# A helical minibinder at the surface of an ABC transporter domain

The target was an ABC transporter domain-containing protein from Flavobacteriales. Its binding site spanned loops, helices and part of a strand, mixing aromatic and aliphatic side chains with charged ones.

Target sequence: MTPNSCLLARNLSFSFGENPAIQEISVEFTRGKITGIMGPNGSGKSTLLKCLSGIIEPHSGDVLAFDGLLSDFQEKISYIPQKEKIDWDFPITVKDLVRTSLYKSLKWYERFSAELIRLSDQAIQTMGLEGFENKQIGQLSGGQQQRAFLARALASNAEVFLLDEPFTGLDAKATEDLISILKKIRDDGKSVIVVHHDFSNAALFLDEIILLKTTVLKFGSANEVINSPELRRAFGFPGMGQMH

Starting binder, 71 residues: MTKQLKKELNAIIEYFDKRLDKLNEDQRKIFFEHKKIVLATDENDDTEETIILLENIKYSLKDIWMQLQLQ

Folding the sequences together gives this model.
Amino acid sequence: MTPNSCLLARNLSFSFGENPAIQEISVEFTRGKITGIMGPNGSGKSTLLKCLSGIIEPHSGDVLAFDGLLSDFQEKISYIPQKEKIDWDFPITVKDLVRTSLYKSLKWYERFSAELIRLSDQAIQTMGLEGFENKQIGQLSGGQQQRAFLARALASNAEVFLLDEPFTGLDAKATEDLISILKKIRDDGKSVIVVHHDFSNAALFLDEIILLKTTVLKFGSANEVINSPELRRAFGFPGMGQMH
Amino acid sequence: MTKQLKKELNAIIEYFDKRLDKLNEDQRKIFFEHKKIVLATDENDDTEETIILLENIKYSLKDIWMQLQLQ
């Protein structure tokens, strides 16, 4: 694992029963980049992201984070699930959602310190949610909901942001705003890994792409992967490679 | 105050009572321990110790909810 790496996947495999989702995945994620995991439906994108985040334990292989074990760096890695998988009816406000990232550092007799409260409030403000702190999370727009989870990750001082299809259901303006936020996170030296399905906007914000179909078909800069024969073969677009 | 904290906690308890099958064994143990404390707490007990305890229970239960969302 190089000094510039945030995550290293080594021969990761995971199956749902007899159905392989990912097989022998070996990839190294560079710090300070936005990396997309892309591929056809059923290619194992979300499974790979969950293995990288530590939510799923792979059947074989392992994940290293920074200079050691994933388990030693778990607080630096934040997984943000698909918005559609969240139970938005839970009685939790934006403020309390963000503070769940900070609670585990407290003893049972402690309150949040003034510094932790300041970090929480600043993360909310940074994500454009000032004034929404006391709103129940289901009362937010889809774009605001996504930014609330990003605020939670930011408040915990996450170094790696793992997002599962974060643009689904967003209108064009909300999508542009979210892309701008992800670029700002990257430009601040953080790392972003995104499961993404829309190739039409991939080059606007992705630095690198992992093209996945159970195995890694191609990994490189966004432009290299978008223009690759591997992408054309994976999606059945025979004329696409001729446009190079 | 404790009365408002118990009101908020009772809403969370109701949410989990309807969804016990979603909790793993460790989560259920924590939930039932917290529920017992909340129900036994006097809503008029506004001591700092009681308020801090209930606030910590609140975030503990909200963290269990967060764990369910990450699955």

All structures and binding effects were predicted by computer, not measured. Each variant was made from the best design so far, called the reference, and compared with it. Mutations were carried forward only when a variant became the new reference.

## The far end of helix 3

The Ser60Gly and Leu70Phe variant was predicted to bind about as well as the reference, here the starting design. Binder Ser60 had rested against target Tyr103, which glycine only grazed. Phe70 kept leucine's contacts with target Tyr79 and Pro81 and also reached Ile55. The loss and the gain may have cancelled, or neither may have mattered much.

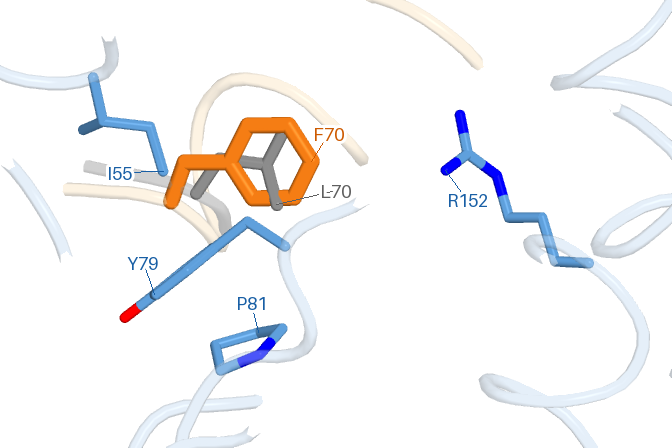
Leu70Phe, with the old side chain in gray, the new one in orange, and target Ile55, Tyr79, Pro81 and Arg152 in blue. Dashes in these pictures mark polar contacts in a single prediction; the discussion ignores those that don't recur across predictions.

Once Trp65Tyr and Gln69Val were made, the binder was expected to grip about as tightly as the reference. Trp65 had nestled among target Ile86, Phe90, Ile92 and Ile137; tyrosine retained Phe90 and Ile137 and hydrogen-bonded to the backbone of Asp87. Val69 gave up glutamine's bond to that same backbone but touched target Pro81 and Phe149 as well as Ile86, so the mutations may have compensated for each other.

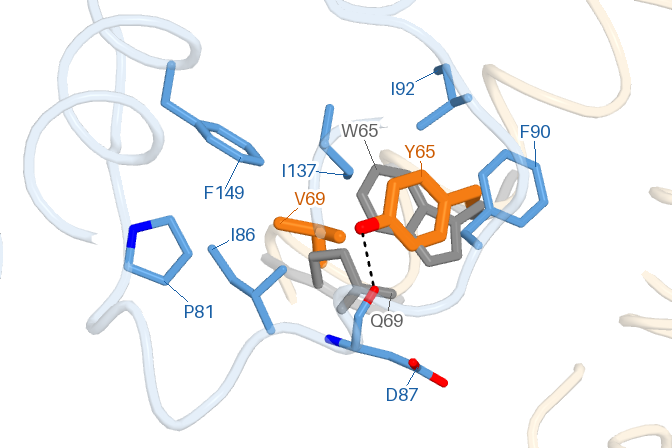
Trp65Tyr and Gln69Val among target Pro81, Ile86, Asp87, Phe90, Ile137 and Phe149.

Under Trp65Val, predicted affinity fell steeply. Of tryptophan's hydrophobic partners on the target, valine reached only Phe90, which also lost its contact with binder Phe16. A short, branched side chain probably left much of this hollow unfilled.

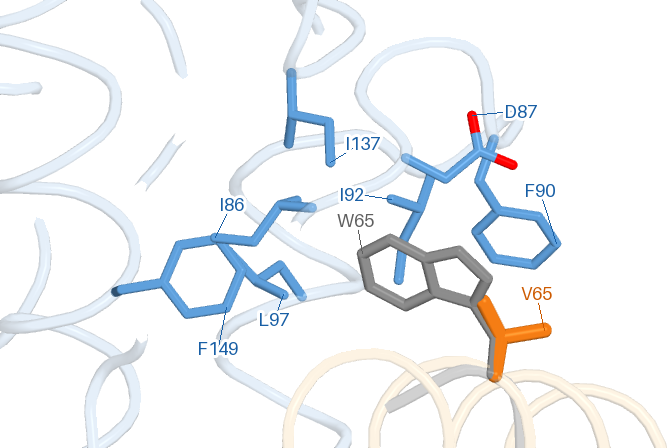
Trp65Val with target Ile86, Phe90, Ile92 and Ile137.

The Trp65Phe and Leu70Met variant was modelled as binding about as avidly as the reference. Phe65 lay against target Asp87 and Phe90, without tryptophan's isoleucine contacts, while Met70 kept target Tyr79 but lost Pro81. A broad, flat ring beside Phe90 may have mattered more than reaching every neighbour.

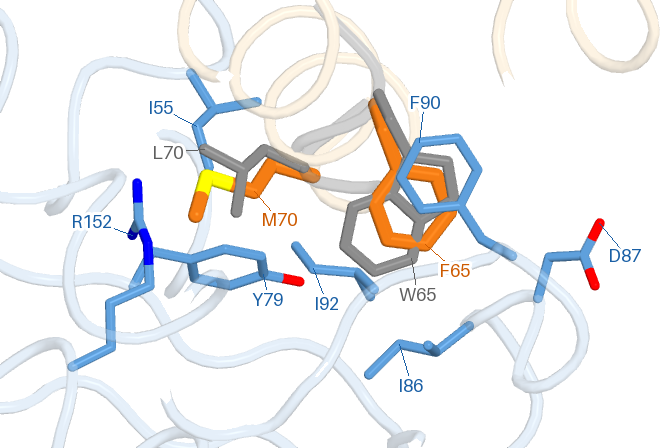
Trp65Phe and Leu70Met near target Tyr79, Ile86, Asp87 and Phe90.

With Trp65Leu in place, the computed grip was far looser than the reference's. Like valine, leucine retained only target Phe90, and binder Ile12 and Phe16 both lost touch with that ring. Hydrophobicity alone was apparently insufficient at position 65, where shape may also have supported the surrounding packing.

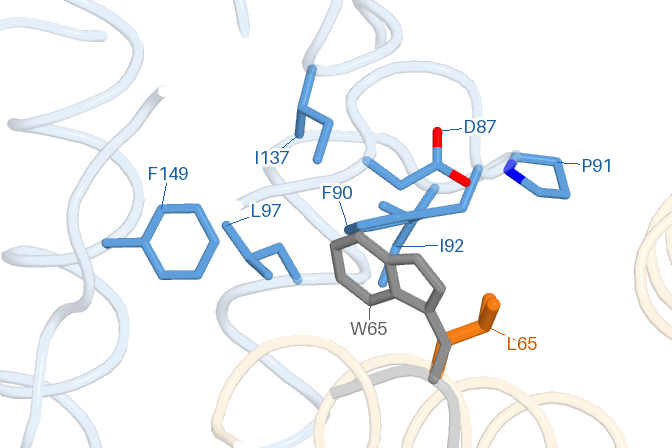
Trp65Leu with target Phe90, Ile92, Leu97 and Ile137.

## The binder's tip and the loop around target Asp87

Under Gln71Ile, predicted affinity hardly moved. The binder's last residue had only brushed target Lys50 and Ile55. Isoleucine hydrogen-bonded to Lys50 through its backbone, but such a bond at a presumably mobile chain end may have been worth little.

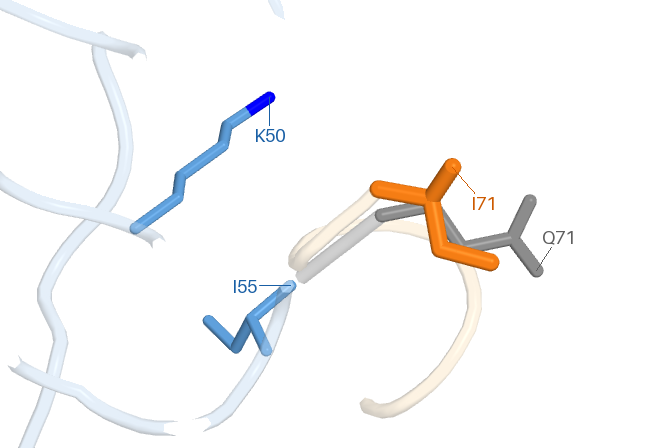
Gln71Ile beside target Lys50 and Ile55.

The Tyr15Gln variant was expected to bind much as the reference did. On binder helix 1, tyrosine had hydrogen-bonded to target Asp87 and leaned on both Asp87 and Phe90. Glutamine let go of Asp87, kept Phe90 and added Pro91, suggesting that this tyrosine's ring and hydroxyl were replaceable.

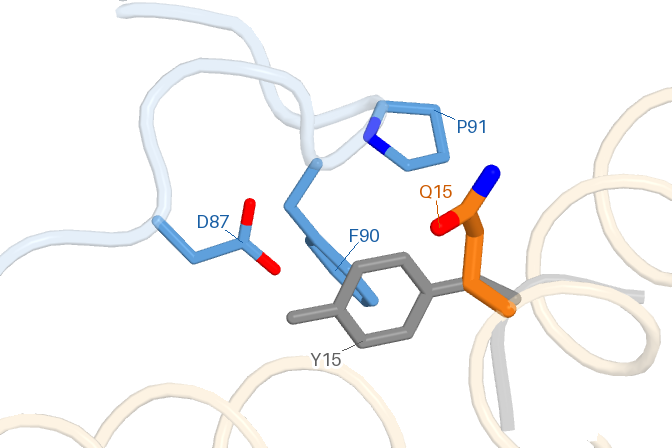
Tyr15Gln with target Asp87, Phe90 and Pro91.

Once Gln69Arg was made, the binder was predicted to hold the target much more loosely. Glutamine had touched target Ile86 and hydrogen-bonded to the Asp87 backbone. Arginine spread across Pro81, Lys85, Ile86 and Phe149, and the backbone bond passed to binder Trp65. The salt bridge from binder Asp63 to target Lys104 also disappeared. Placing a bulky positive group among nonpolar residues and beside a lysine plausibly cost more than the added contacts repaid.

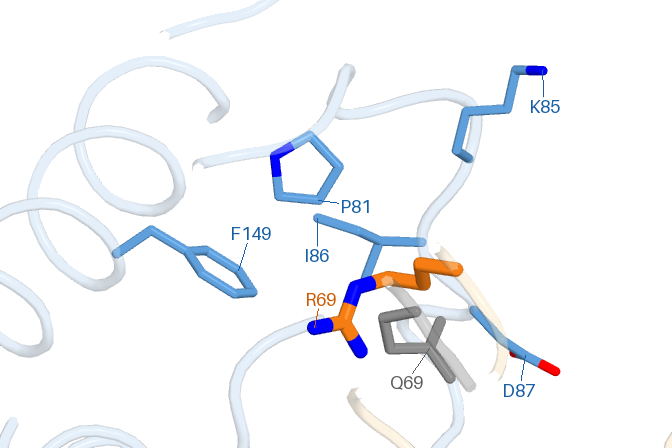
Gln69Arg among target Pro81, Lys85, Ile86, Asp87 and Phe149.

Under Glu48Gln and Gln69Glu, computed affinity moved downward. Binder position 48 lost a marginal contact with target Arg111, while Glu69 preserved both the Ile86 contact and the Asp87 backbone bond, so contacts alone explained little. A new negative charge near Asp87 or weaker attraction to Arg111 could have been responsible; the mutations were not tested separately.

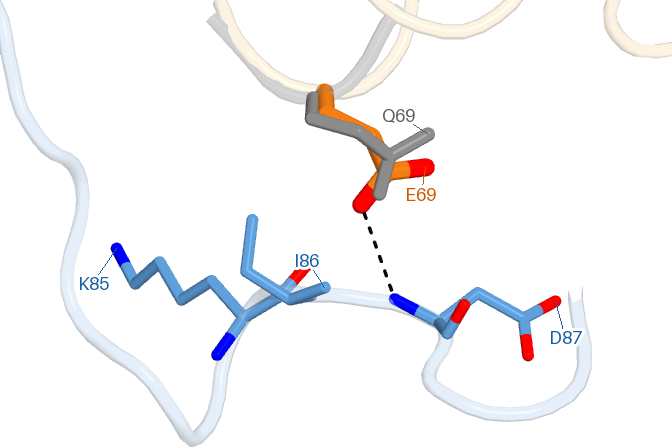
Gln69Glu beside target Lys85, Ile86 and Asp87.

## The loop around target Trp108 and the interface edges

The Ile52Leu and Asn56Met variant was predicted to bind about as well as the reference. Binder Ile52 had contacted target Tyr109 and Arg111, whereas leucine merely skimmed Tyr109. Met56 stayed against target Trp108 but lost asparagine's Tyr103 contact and its hydrogen bonds to the Trp108 and Glu110 backbones. These bonds may have contributed little, perhaps because water could replace them.

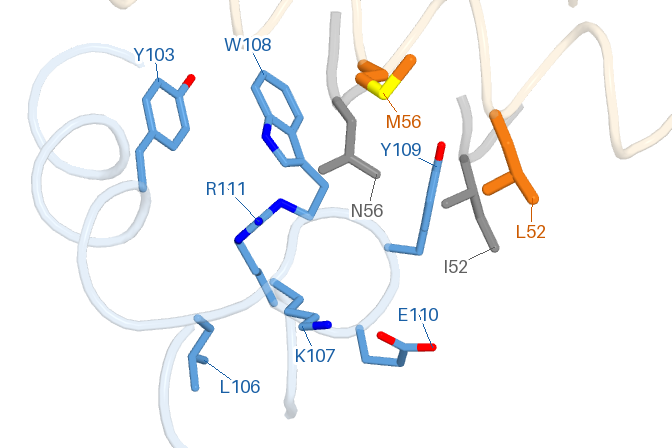
Ile52Leu and Asn56Met with target Tyr103, Trp108, Tyr109, Glu110 and Arg111.

After Glu8Gln and Leu70His, the modelled grip was about as tight as before. Gln8 removed a negative charge near target Asp96 and made no lasting contact. His70 kept target Tyr79 and exchanged Pro81 for Ile55. Any relief of repulsion was apparently small or offset.

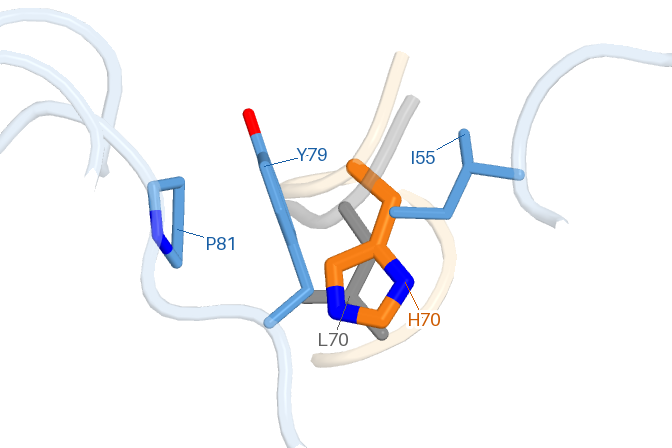
Leu70His near target Ile55, Tyr79 and Pro81.

## The surface from target Phe90 to Tyr103

Under Ile12Phe, predicted affinity moved upward, and this variant became the reference. Isoleucine had touched only target Phe90, but phenylalanine extended over Pro91 and Ile92 too. Binder Tyr15 also reached target Asp89, and binder Trp65 bonded to the Asp87 backbone. Fuller coverage of this loop seemingly outweighed the interactions lost at target Trp108 and Arg111.

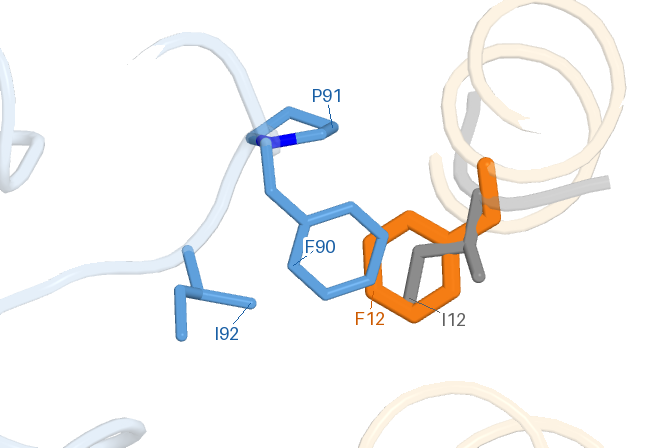
Ile12Phe with target Phe90, Pro91 and Ile92.

The Tyr59Arg and Lys62Glu variant was predicted to bind more avidly than the Phe12 reference, and replaced it. Arg59 kept tyrosine's contact with target Tyr103 and added a hydrogen bond to the Glu110 backbone. Lys62 had touched target Ile92 and formed a salt bridge with Asp96. Glutamate faced that aspartate with a like charge, yet lay against Phe90, Ile92, Thr100 and Tyr103 and hydrogen-bonded to the last. The new interactions probably outweighed the repulsion, though neither mutation could be credited alone.

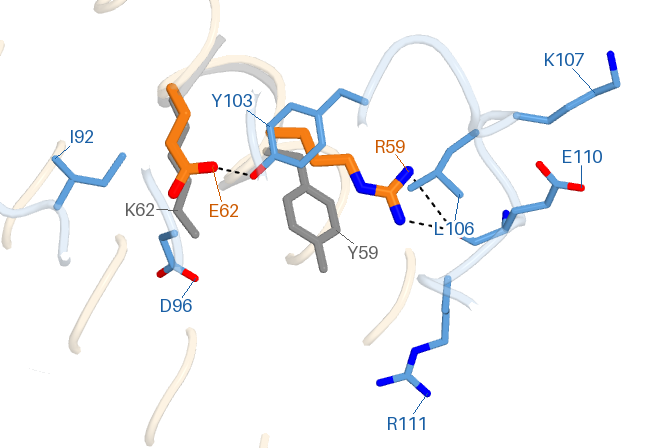
Tyr59Arg and Lys62Glu near target Ile92, Asp96, Tyr103 and Glu110.

Once Trp65His was made, the binder was expected to grip far more loosely than this new reference. Tryptophan had contacted target Phe90, Ile92, Leu97 and Ile137; histidine met only Asp87 and Phe90. Phenylalanine had been tolerated with those same partners in an earlier background, so histidine's smaller, more polar ring was a likely cause.

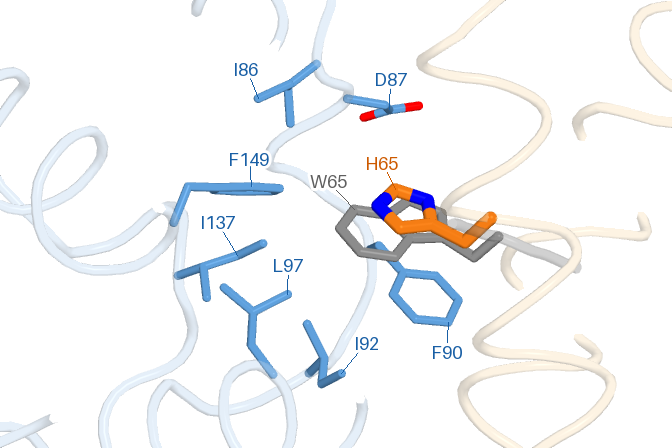
Trp65His among target Asp87, Phe90, Ile92, Leu97 and Ile137.

Under Phe12Leu and Phe16Leu, computed affinity declined, and the reference stood. Leu12 still touched target Phe90 and Pro91, but Leu16 no longer held steadily against Phe90. Binder Glu62 also lost its packing against target Tyr103. Thinner aromatic cover around Phe90 was a plausible explanation, with each mutation's share unresolved.

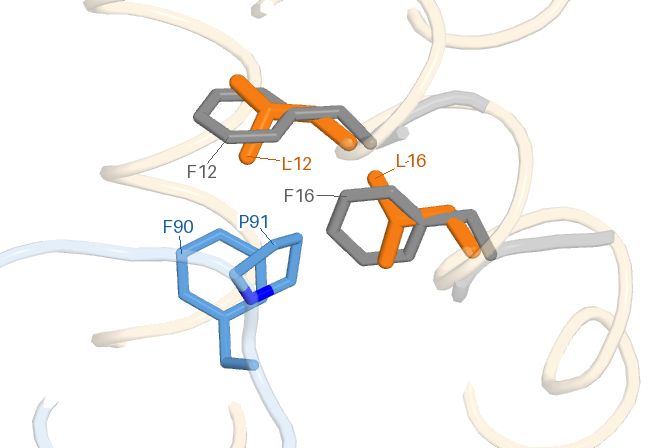
Phe12Leu and Phe16Leu beside target Phe90 and Pro91.

## The whole interface

The best design carried Ile12Phe, Tyr59Arg and Lys62Glu, and was predicted to bind far better than the starting binder.

Final sequence: MTKQLKKELNAFIEYFDKRLDKLNEDQRKIFFEHKKIVLATDENDDTEETIILLENIKRSLEDIWMQLQLQ

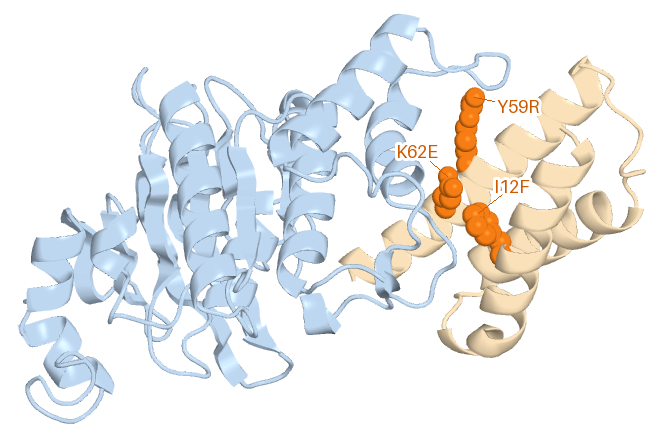
The final complex, with the target in pale blue, the binder in pale orange, and the side chains that differ from the start as orange spheres.

Above all, the predictions favored surrounding target Phe90 with hydrophobic aromatic rings. On the binder, that meant tryptophan at 65, phenylalanine at 12 and, less certainly, phenylalanine at 16. Tyrosine and phenylalanine were tolerated at 65, each alongside another mutation. Toward target Tyr103 and Glu110, the predictions favored binder Arg59 and Glu62 together, polar side chains able both to pack and to hydrogen-bond.

Binder position 69 fared best uncharged, as glutamine or as valine paired with Tyr65, while positions 8, 15, 52, 56, 60, 70 and 71 accepted the substitutions tried without clear benefit. The predictions argued against aliphatic residues or histidine at 65, arginine and possibly glutamate at 69, and replacing both rings at 12 and 16 with leucine.